Q: The target is protein E6, with this sequence: MARFEDPTRRPYKLPDLCTELNTSLQDIEITCVYCKTVLELTEVFEFAFKDLFVVYRDSIPHAACHKCIDFYSRIRELRHYSDSVYGDTLEKLTNTGLYNLLIRCLRCQKPLNPAEKLRHLNEKRRFHNIAGHYRGQCHSCCNRARQERLQRRRETQV

The starting design is an 88-residue minibinder: QEEEQLLKKLAQIFEESSNSSSLSNIFRSFMDLLESNNDDIIDELFDFLENADDDEEFEFKGKVFSIKSLKKIFKEFLYFLDKYDITQ

Modelled complex:
């Protein structure tokens, strides 16, 4: 019987997988489930820090590389977006305080910290429902989007 | 004209996949399409594939491609994303 054949008895977080395999985040070799490339060290730490889930293909554990996390996020938004709500409405819909909800960034899937959630309230930004999970925007992705808009404006100023 | 540009990009994806039988390579090609940071093209692709006649064909670099073949590969690609959900 292969080591991870039982879905109820296998790790789903990268640190737990490292413990199971007697290794560390620094030493683990893991491939992307989508593109099959081996994750770079920074991508291993990125996946773990984002608290994403290890997925299994043919009982082999996989993570996701940086590009595929971005691609996953864009396609899921396109396919599964249903509605957008402000934070106060989200609290009512879930019967849970905003700062106690797990809300991931729409583009990179990082869990939002309290400051990032507060920004949505202060700036009247909405949270977007993707397949039943509300997403927001982290500071890093907001800054990247702003820089990309500025760069496009400079390239089209002819 | 936008449909022609989209079909050229899809034909390139199929040509790359015929040189490699890996869905991972097809996945990479779709990621490269998204790296243009033009979500409008992806919306147009979905609309095109939903509305196109399965029996329609187009030619690219001397090869004939069918809409049915494009839809099949695209469905397999979407199946991977839904099946292997890293955010559960």
């Amino acid at each position: 019987m292969a080591r991870f054949e039982d879905p109820t008895r296998r790790p789903y977080k990268l640190p737990d997988l490292c413990t199971e395999l007697n290794t560390s985040l620094q030493d683990i070799e893991i491939t992307c489930v989508y593109c099959k490339t081996v994750l770079e060290l920074t991508e291993v730490f990125e996946f773990a820090f984002k608290d994403l889930f290890v997925v299994y293909r043919d009982s082999i554990p996989h993570a996701a590389c940086h590009k595929c996390i971005d691609f996953y996020s864009r396609i899921r938004e396109l396919r599964h977006y249903s509605d957008s709500v402000y934070g106060d409405t989200l609290e009512k819909l879930t019967n849970t305080g905003l700062y106690n909800l797990l809300i991931r960034c729409l583009r990179c899937q990082k869990p939002l910290n309290p400051a990032e959630k507060l920004r949505h309230l202060n700036e009247k930004r909405r949270f977007h429902n993707i397949a039943g999970h509300y997403r927001g925007q982290c500071h890093s992705c907001c800054n990247r989007a702003r820089q990309e808009r500025l760069q496009r404006r400079r390239e089209t100023q002819v | 004209q936008e449909e022609e540009q989209l079909l050229k990009k899809l034909a390139q994806i199929f040509e790359e996949s015929s040189n490699s039988s890996s869905l991972s390579n097809i996945f990479r090609s779709f990621m490269d399409l998204l790296e243009s940071n033009n979500d409008d093209i992806i919306d147009e692709l979905f609309d095109f594939l939903e509305n196109a006649d399965d029996d329609e064909e187009f030619e690219f670099k001397g090869k004939v491609f069918s809409i049915k073949s494009l839809k099949k590969i695209f469905k397999e690609f979407l199946y991977f994303l839904d099946k292997y959900d890293i955010t559960q």

Where does it sit?

A: All structures and binding outcomes here are computed predictions, not laboratory measurements. The binder's helices cover the target's helical stretch from K67 to H80 and its loop from V33 to K36. The binder's tail lies along the target's Y34, F53, V55 and Y72. The site mixes greasy side chains with positive ones such as R74, R76 and R79.

Q: What do the substitutions D to A at position 82 and Y to H at position 84 do?

A: Predicted binding is essentially unchanged. A82 gives up salt bridges to the target's R76 and R79, while H84 loses target Y56 but keeps the backbone hydrogen bond to Y34. The starting sequence remains the working design.

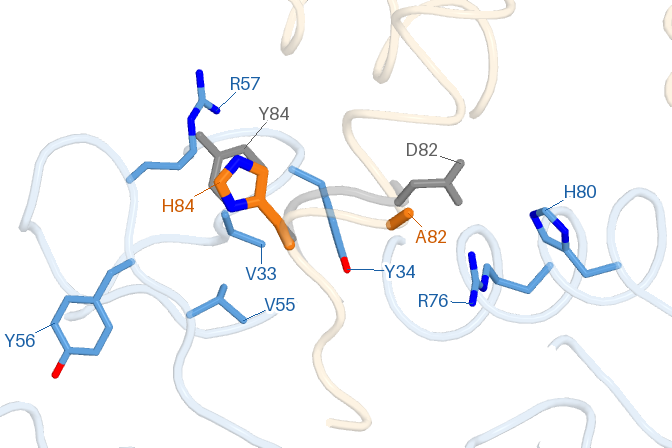
D to A at 82 and Y to H at 84 near target Y34, R57 and R76, with old side chains gray, new ones orange and target residues blue. Here and below, any dashes link polar atoms that lie close in one sampled model; the text follows the consensus of the predictions, so the two can differ.

Q: And M to E at position 31, with D to N at position 43?

A: Again, predicted binding holds level. M31 lies against the target's K67, C68 and F71, whereas charged E31 keeps only C68. N43 just grazes target L78. Neither is kept.

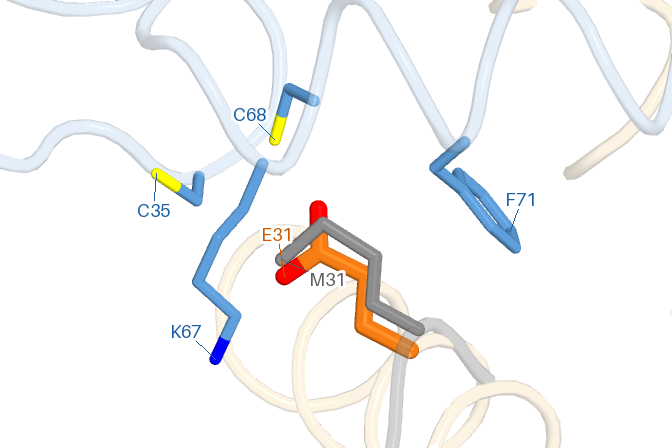
M to E at 31 beside target K67, C68 and F71.

Q: What about F to V at position 27 and I to L at position 42?

A: Predicted binding is improved, and this mutant becomes the working design. The smaller V27 leaves target C68 but retains Y34 and F71. L42 adds target I75 to its contact with L78. The hydrophobic face may fit better, though neither substitution can be credited alone.

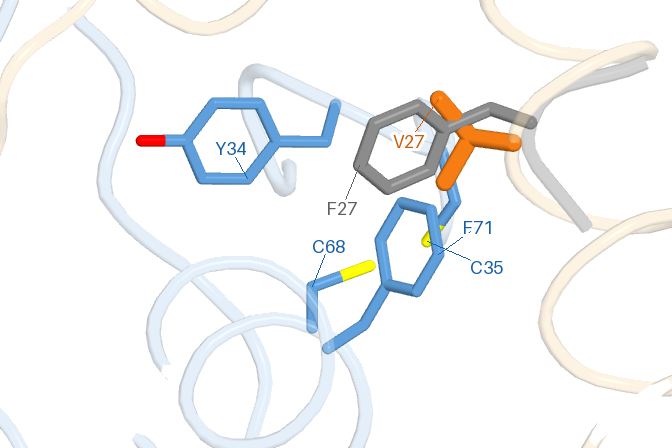
F to V at 27 among target Y34, C68 and F71.

Q: Y to H at position 84, paired with I to L at position 86?

A: The pair reduces predicted binding and is dropped. In the tail, L86 loses the target's F47, L52 and V55, and H84 trades Y56 for side-chain contact with Y34. Since H84 was tolerated earlier, leucine's differently branched shape is the likelier cause.

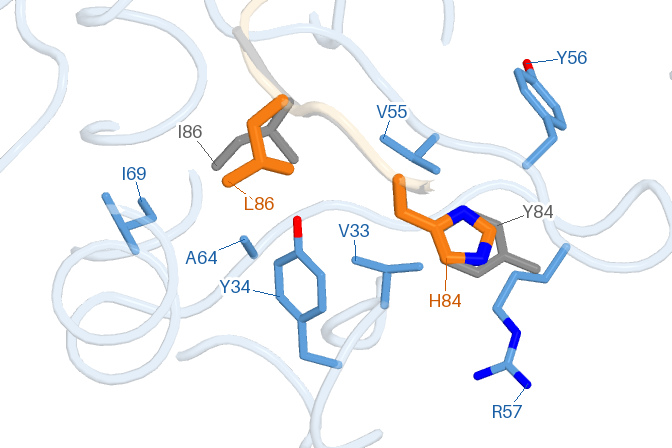
I to L at 86 and Y to H at 84 near target Y34, V55 and Y56.

Q: F to D at position 80 and D to L at position 85?

A: Predicted binding is greatly reduced, with no reliable placement of the binder, so the working design stands. F80 rests on the target's Y34 and R57, while D85 hydrogen-bonds to Y72 and pairs with R76. Reversing the polarity of both plausibly disrupts those interactions.

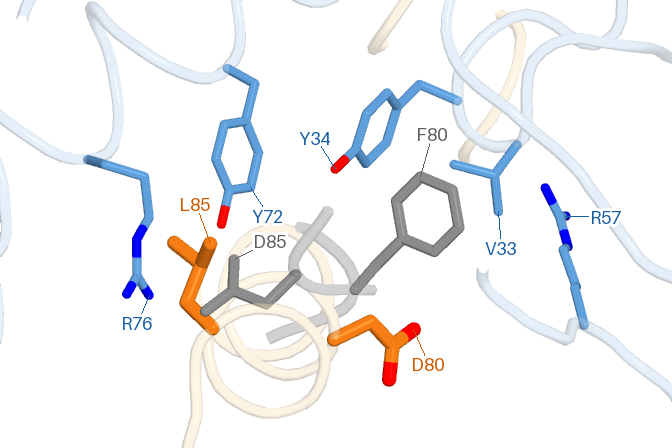
D to L at 85 and F to D at 80, laid onto the earlier pose, near target Y34, R57, Y72 and R76.

Q: How about R to E at position 28 and D to T at position 82?

A: This mutant is rejected, as predicted binding is sharply reduced. E28 loses arginine's hydrogen bond to the target's C35 backbone, and T82 loses the salt bridges to R76 and R79. Alanine at 82 was tolerated, which points toward position 28 without proving it.

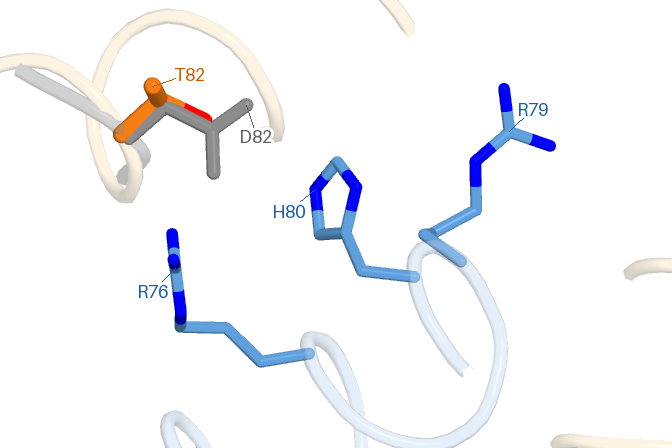
D to T at 82 beside target R76, R79 and H80.

Q: S to G at position 24, with D to E at position 43?

A: Predicted binding is reduced, so both are discarded. Glycine lacks the hydroxyl with which S24 hydrogen-bonds to target R57 and the Y34 backbone. That loss may outweigh E43's closer contact with target L78.

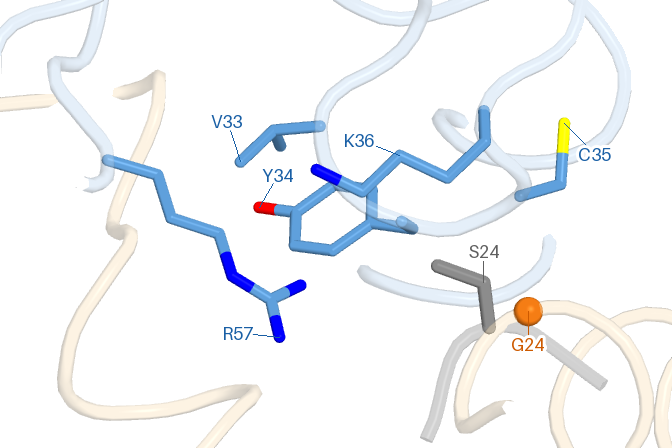
S to G at 24 near target Y34, C35, K36 and R57.

Q: F to D at position 46 and Q to Y at position 88?

A: Predicted binding is severely reduced, and neither is retained. No dependable pose emerges, so the new contacts are unknown. F46 covers the target's I75, L78 and R79, a surface aspartate probably suits poorly. The tyrosine replacing Q88, which touches target F53, could also contribute.

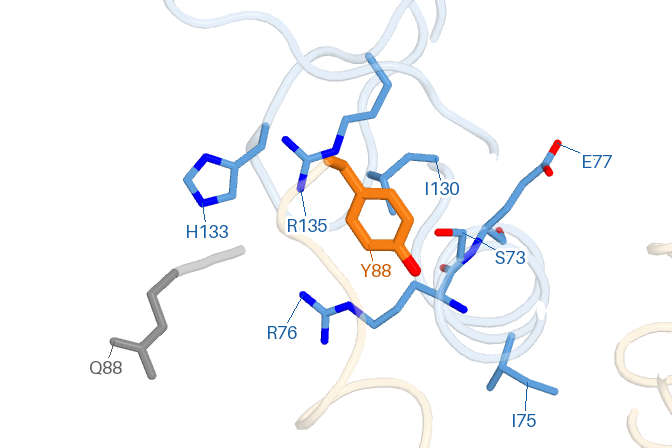
Q to Y at 88, laid onto the earlier pose, near target R76, H133 and R135.

Q: M to L at position 31 and T to I at position 87?

A: Predicted binding is greatly improved, making this the working design. L31 keeps methionine's target partners, K67, C68 and F71. I87 gives up threonine's hydrogen bond to target R135 and its contact with R104, but settles against Y72 and stays on Q109. Better hydrophobic packing from either may explain the gain.

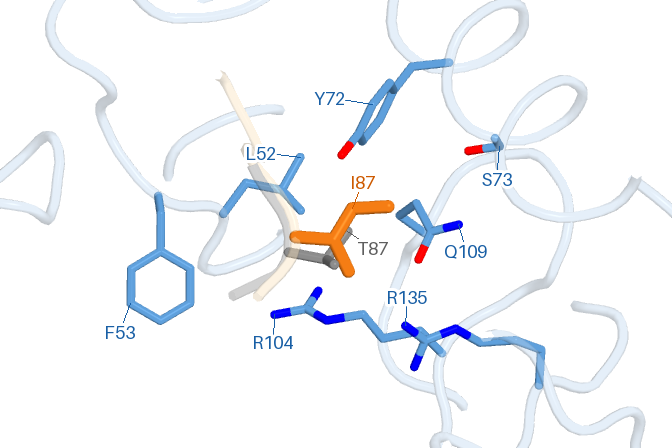
T to I at 87 among target Y72, R104, Q109 and R135.

Q: D to E at position 39 and D to S at position 85?

A: They reduce predicted binding and are left out. E39 preserves the salt bridge to target R74. S85 still hydrogen-bonds to target Y72, but neither it nor the binder's L81 packs against that ring any longer, which may be the cost.

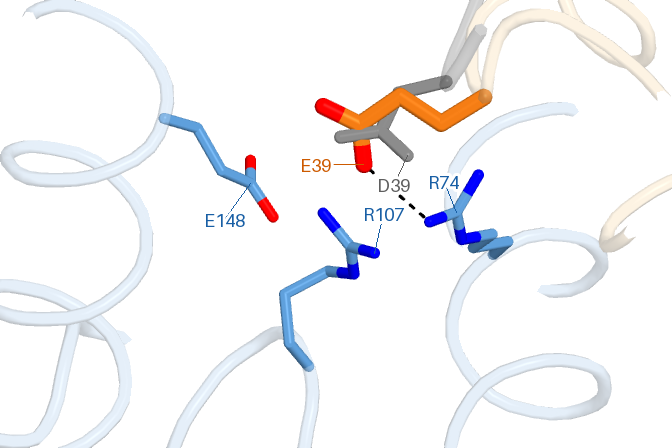
D to E at 39 near target R74, R107 and E148.

Q: L to R at position 23, with L to V at position 81?

A: Predicted binding is steeply reduced, and the working design stays. Position 23 only brushes target R57 either way, and V81 keeps leucine's target partners, Y34, F71, Y72 and I75. These contacts hardly explain the drop, although the binder's F46 slips off I75 and R79.

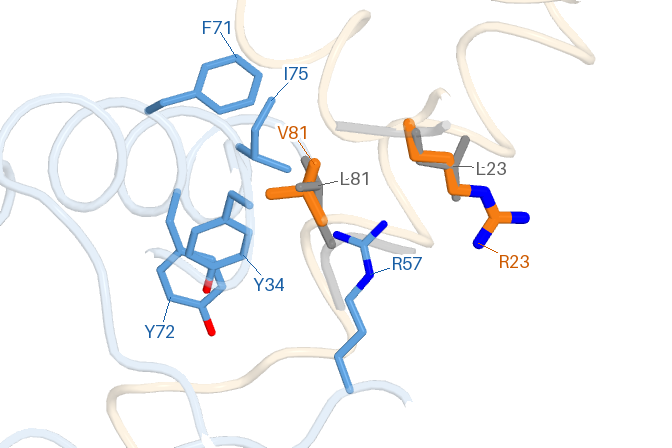
L to V at 81 and L to R at 23 near target Y34, R57, F71 and Y72.

Q: F to M at position 30 and Y to F at position 84?

A: With these, predicted binding is reduced, so they go no further. M30 still meets target F71, but without ring-to-ring packing. F84 exchanges target Y56 for Y34. Histidine at 84 lost Y56 without penalty in one mutant, so that loss alone seems insufficient.

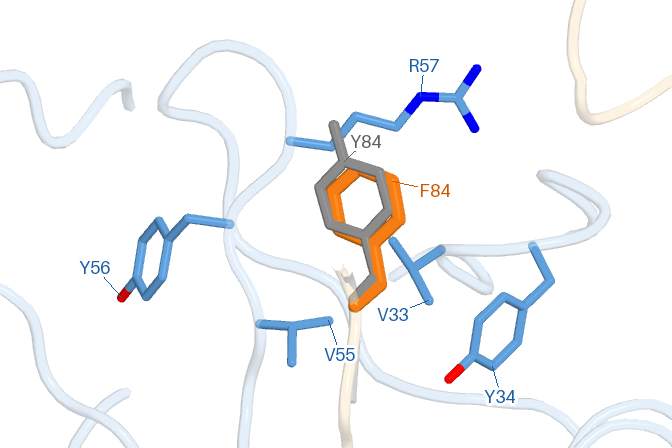
Y to F at 84 beside target V33, Y34, Y56 and R57.

Q: L to F at position 34 and Q to I at position 88?

A: Predicted binding is strongly reduced, and both are set aside. The binder's F34 still contacts target F71, but V27 no longer does, perhaps through crowding. I88 loosens from target F53, and the binder's I86 leaves F47.

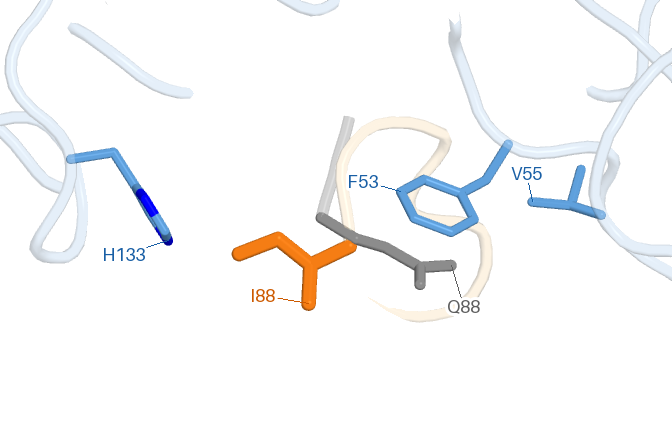
Q to I at 88 near target F53, V55 and H133.

Q: L to V at position 34 and I to K at position 73?

A: This mutant improves predicted binding and becomes the working design. The binder's V34 withdraws from target F71, and position 73 has no consistent target contact before or after. The benefit may be indirect, as the binder's D39 and D43 gain salt bridges to target R107 and R74, respectively.

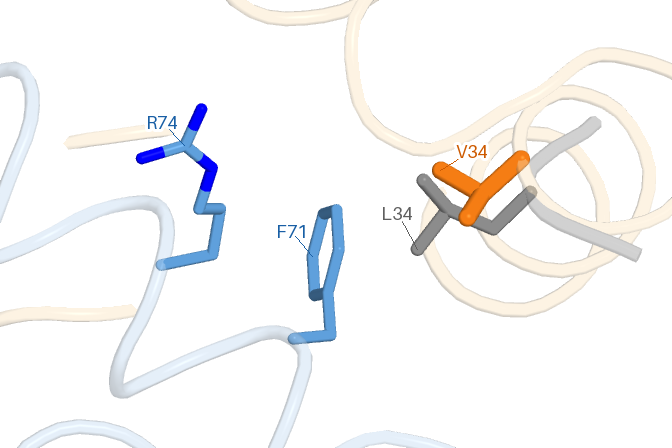
L to V at 34 near target F71 and R74.

Q: D to S at position 85 and I to P at position 86?

A: Predicted binding is about the same, so nothing is adopted. S85 keeps both its hydrogen bond and its packing with target Y72. P86 loses target V55, A64 and Y72 but retains Y34, F47 and the backbone bond to F53. Lost packing alone therefore seems not to explain the earlier leucine result.

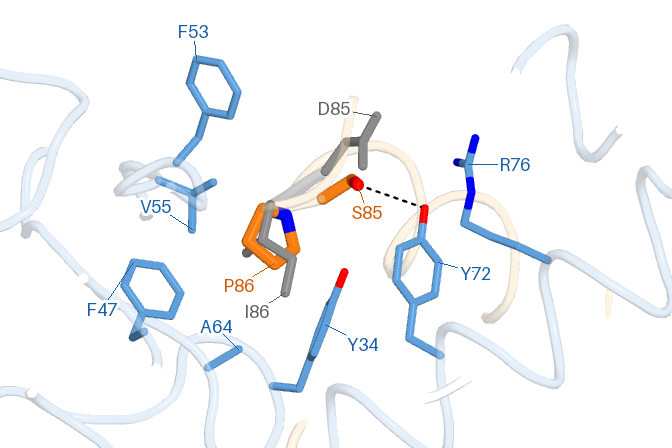
I to P at 86 and D to S at 85 among target Y34, F47, F53 and Y72.

Q: D to E at position 39, with I to P at position 86?

A: Predicted binding is effectively unchanged, as is the working design. E39 keeps the salt bridge to target R107 and escapes the like charge of D70. P86 loses target V55 but again holds F47, which leucine did not.

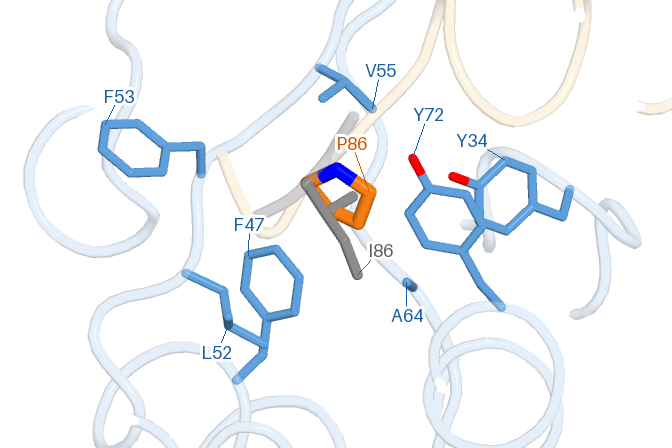
I to P at 86 near target Y34, F47, F53 and V55.

Q: K to D at position 75 and Y to N at position 79?

A: These leave predicted binding roughly unchanged and are not kept. Neither original residue steadily touches the target. D75 gains a salt bridge and N79 a hydrogen bond, both to target R79, but the cost of shedding water may cancel such gains.

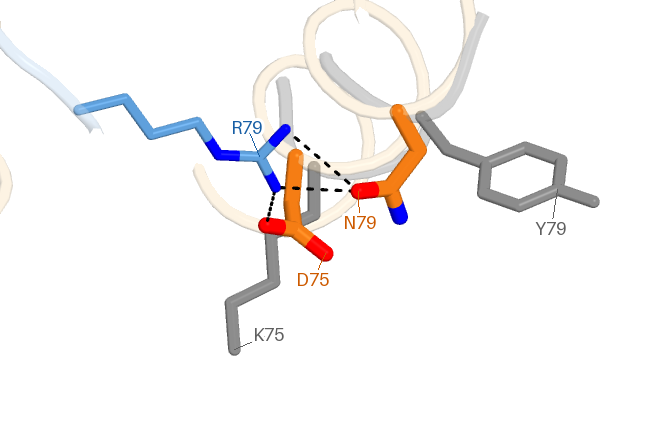
K to D at 75 and Y to N at 79 beside target R79.

Q: Which design is best overall?

A: The one carrying V27, L31, V34, L42, K73 and I87. It has a confidently modelled interface and greatly improved predicted binding over the start: QEEEQLLKKLAQIFEESSNSSSLSNIVRSFLDLVESNNDDILDELFDFLENADDDEEFEFKGKVFSIKSLKKKFKEFLYFLDKYDIIQ

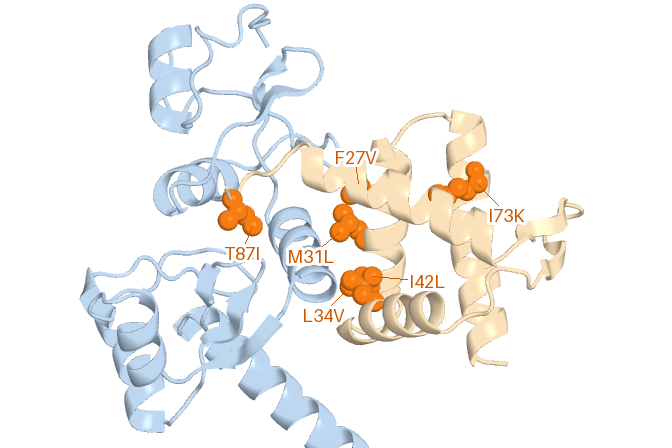
The final complex, with the target pale blue, the binder pale orange and side chains differing from the start as orange spheres.

Q: What does this target want from a binder?

A: The predictions favor a hydrophobic face, with the binder's V27, F30, L31, L42, F46, F77 and L81 covering the target's Y34, F71, I75 and L78. In the tail, they favor an aromatic residue at 84, isoleucine or proline at 86, and isoleucine at 87 against target Y72. The binder's S24 and R28 hydrogen-bond to the target's backbone at Y34 and C35. Acidic residues at 39, 43 and 82 meet target arginines, though the one at 82 appears dispensable, and extra polar contacts to target R79 bring no predicted gain.

Because substitutions come in pairs, the warnings are tentative. The predictions disfavor mutants that put aspartate at 46 or 80, remove the hydrogen-bonding side chains at 24 or 28, enlarge 34, shorten 81, place arginine at 23, or put leucine at 85 or 86 or a large hydrophobic residue at 88.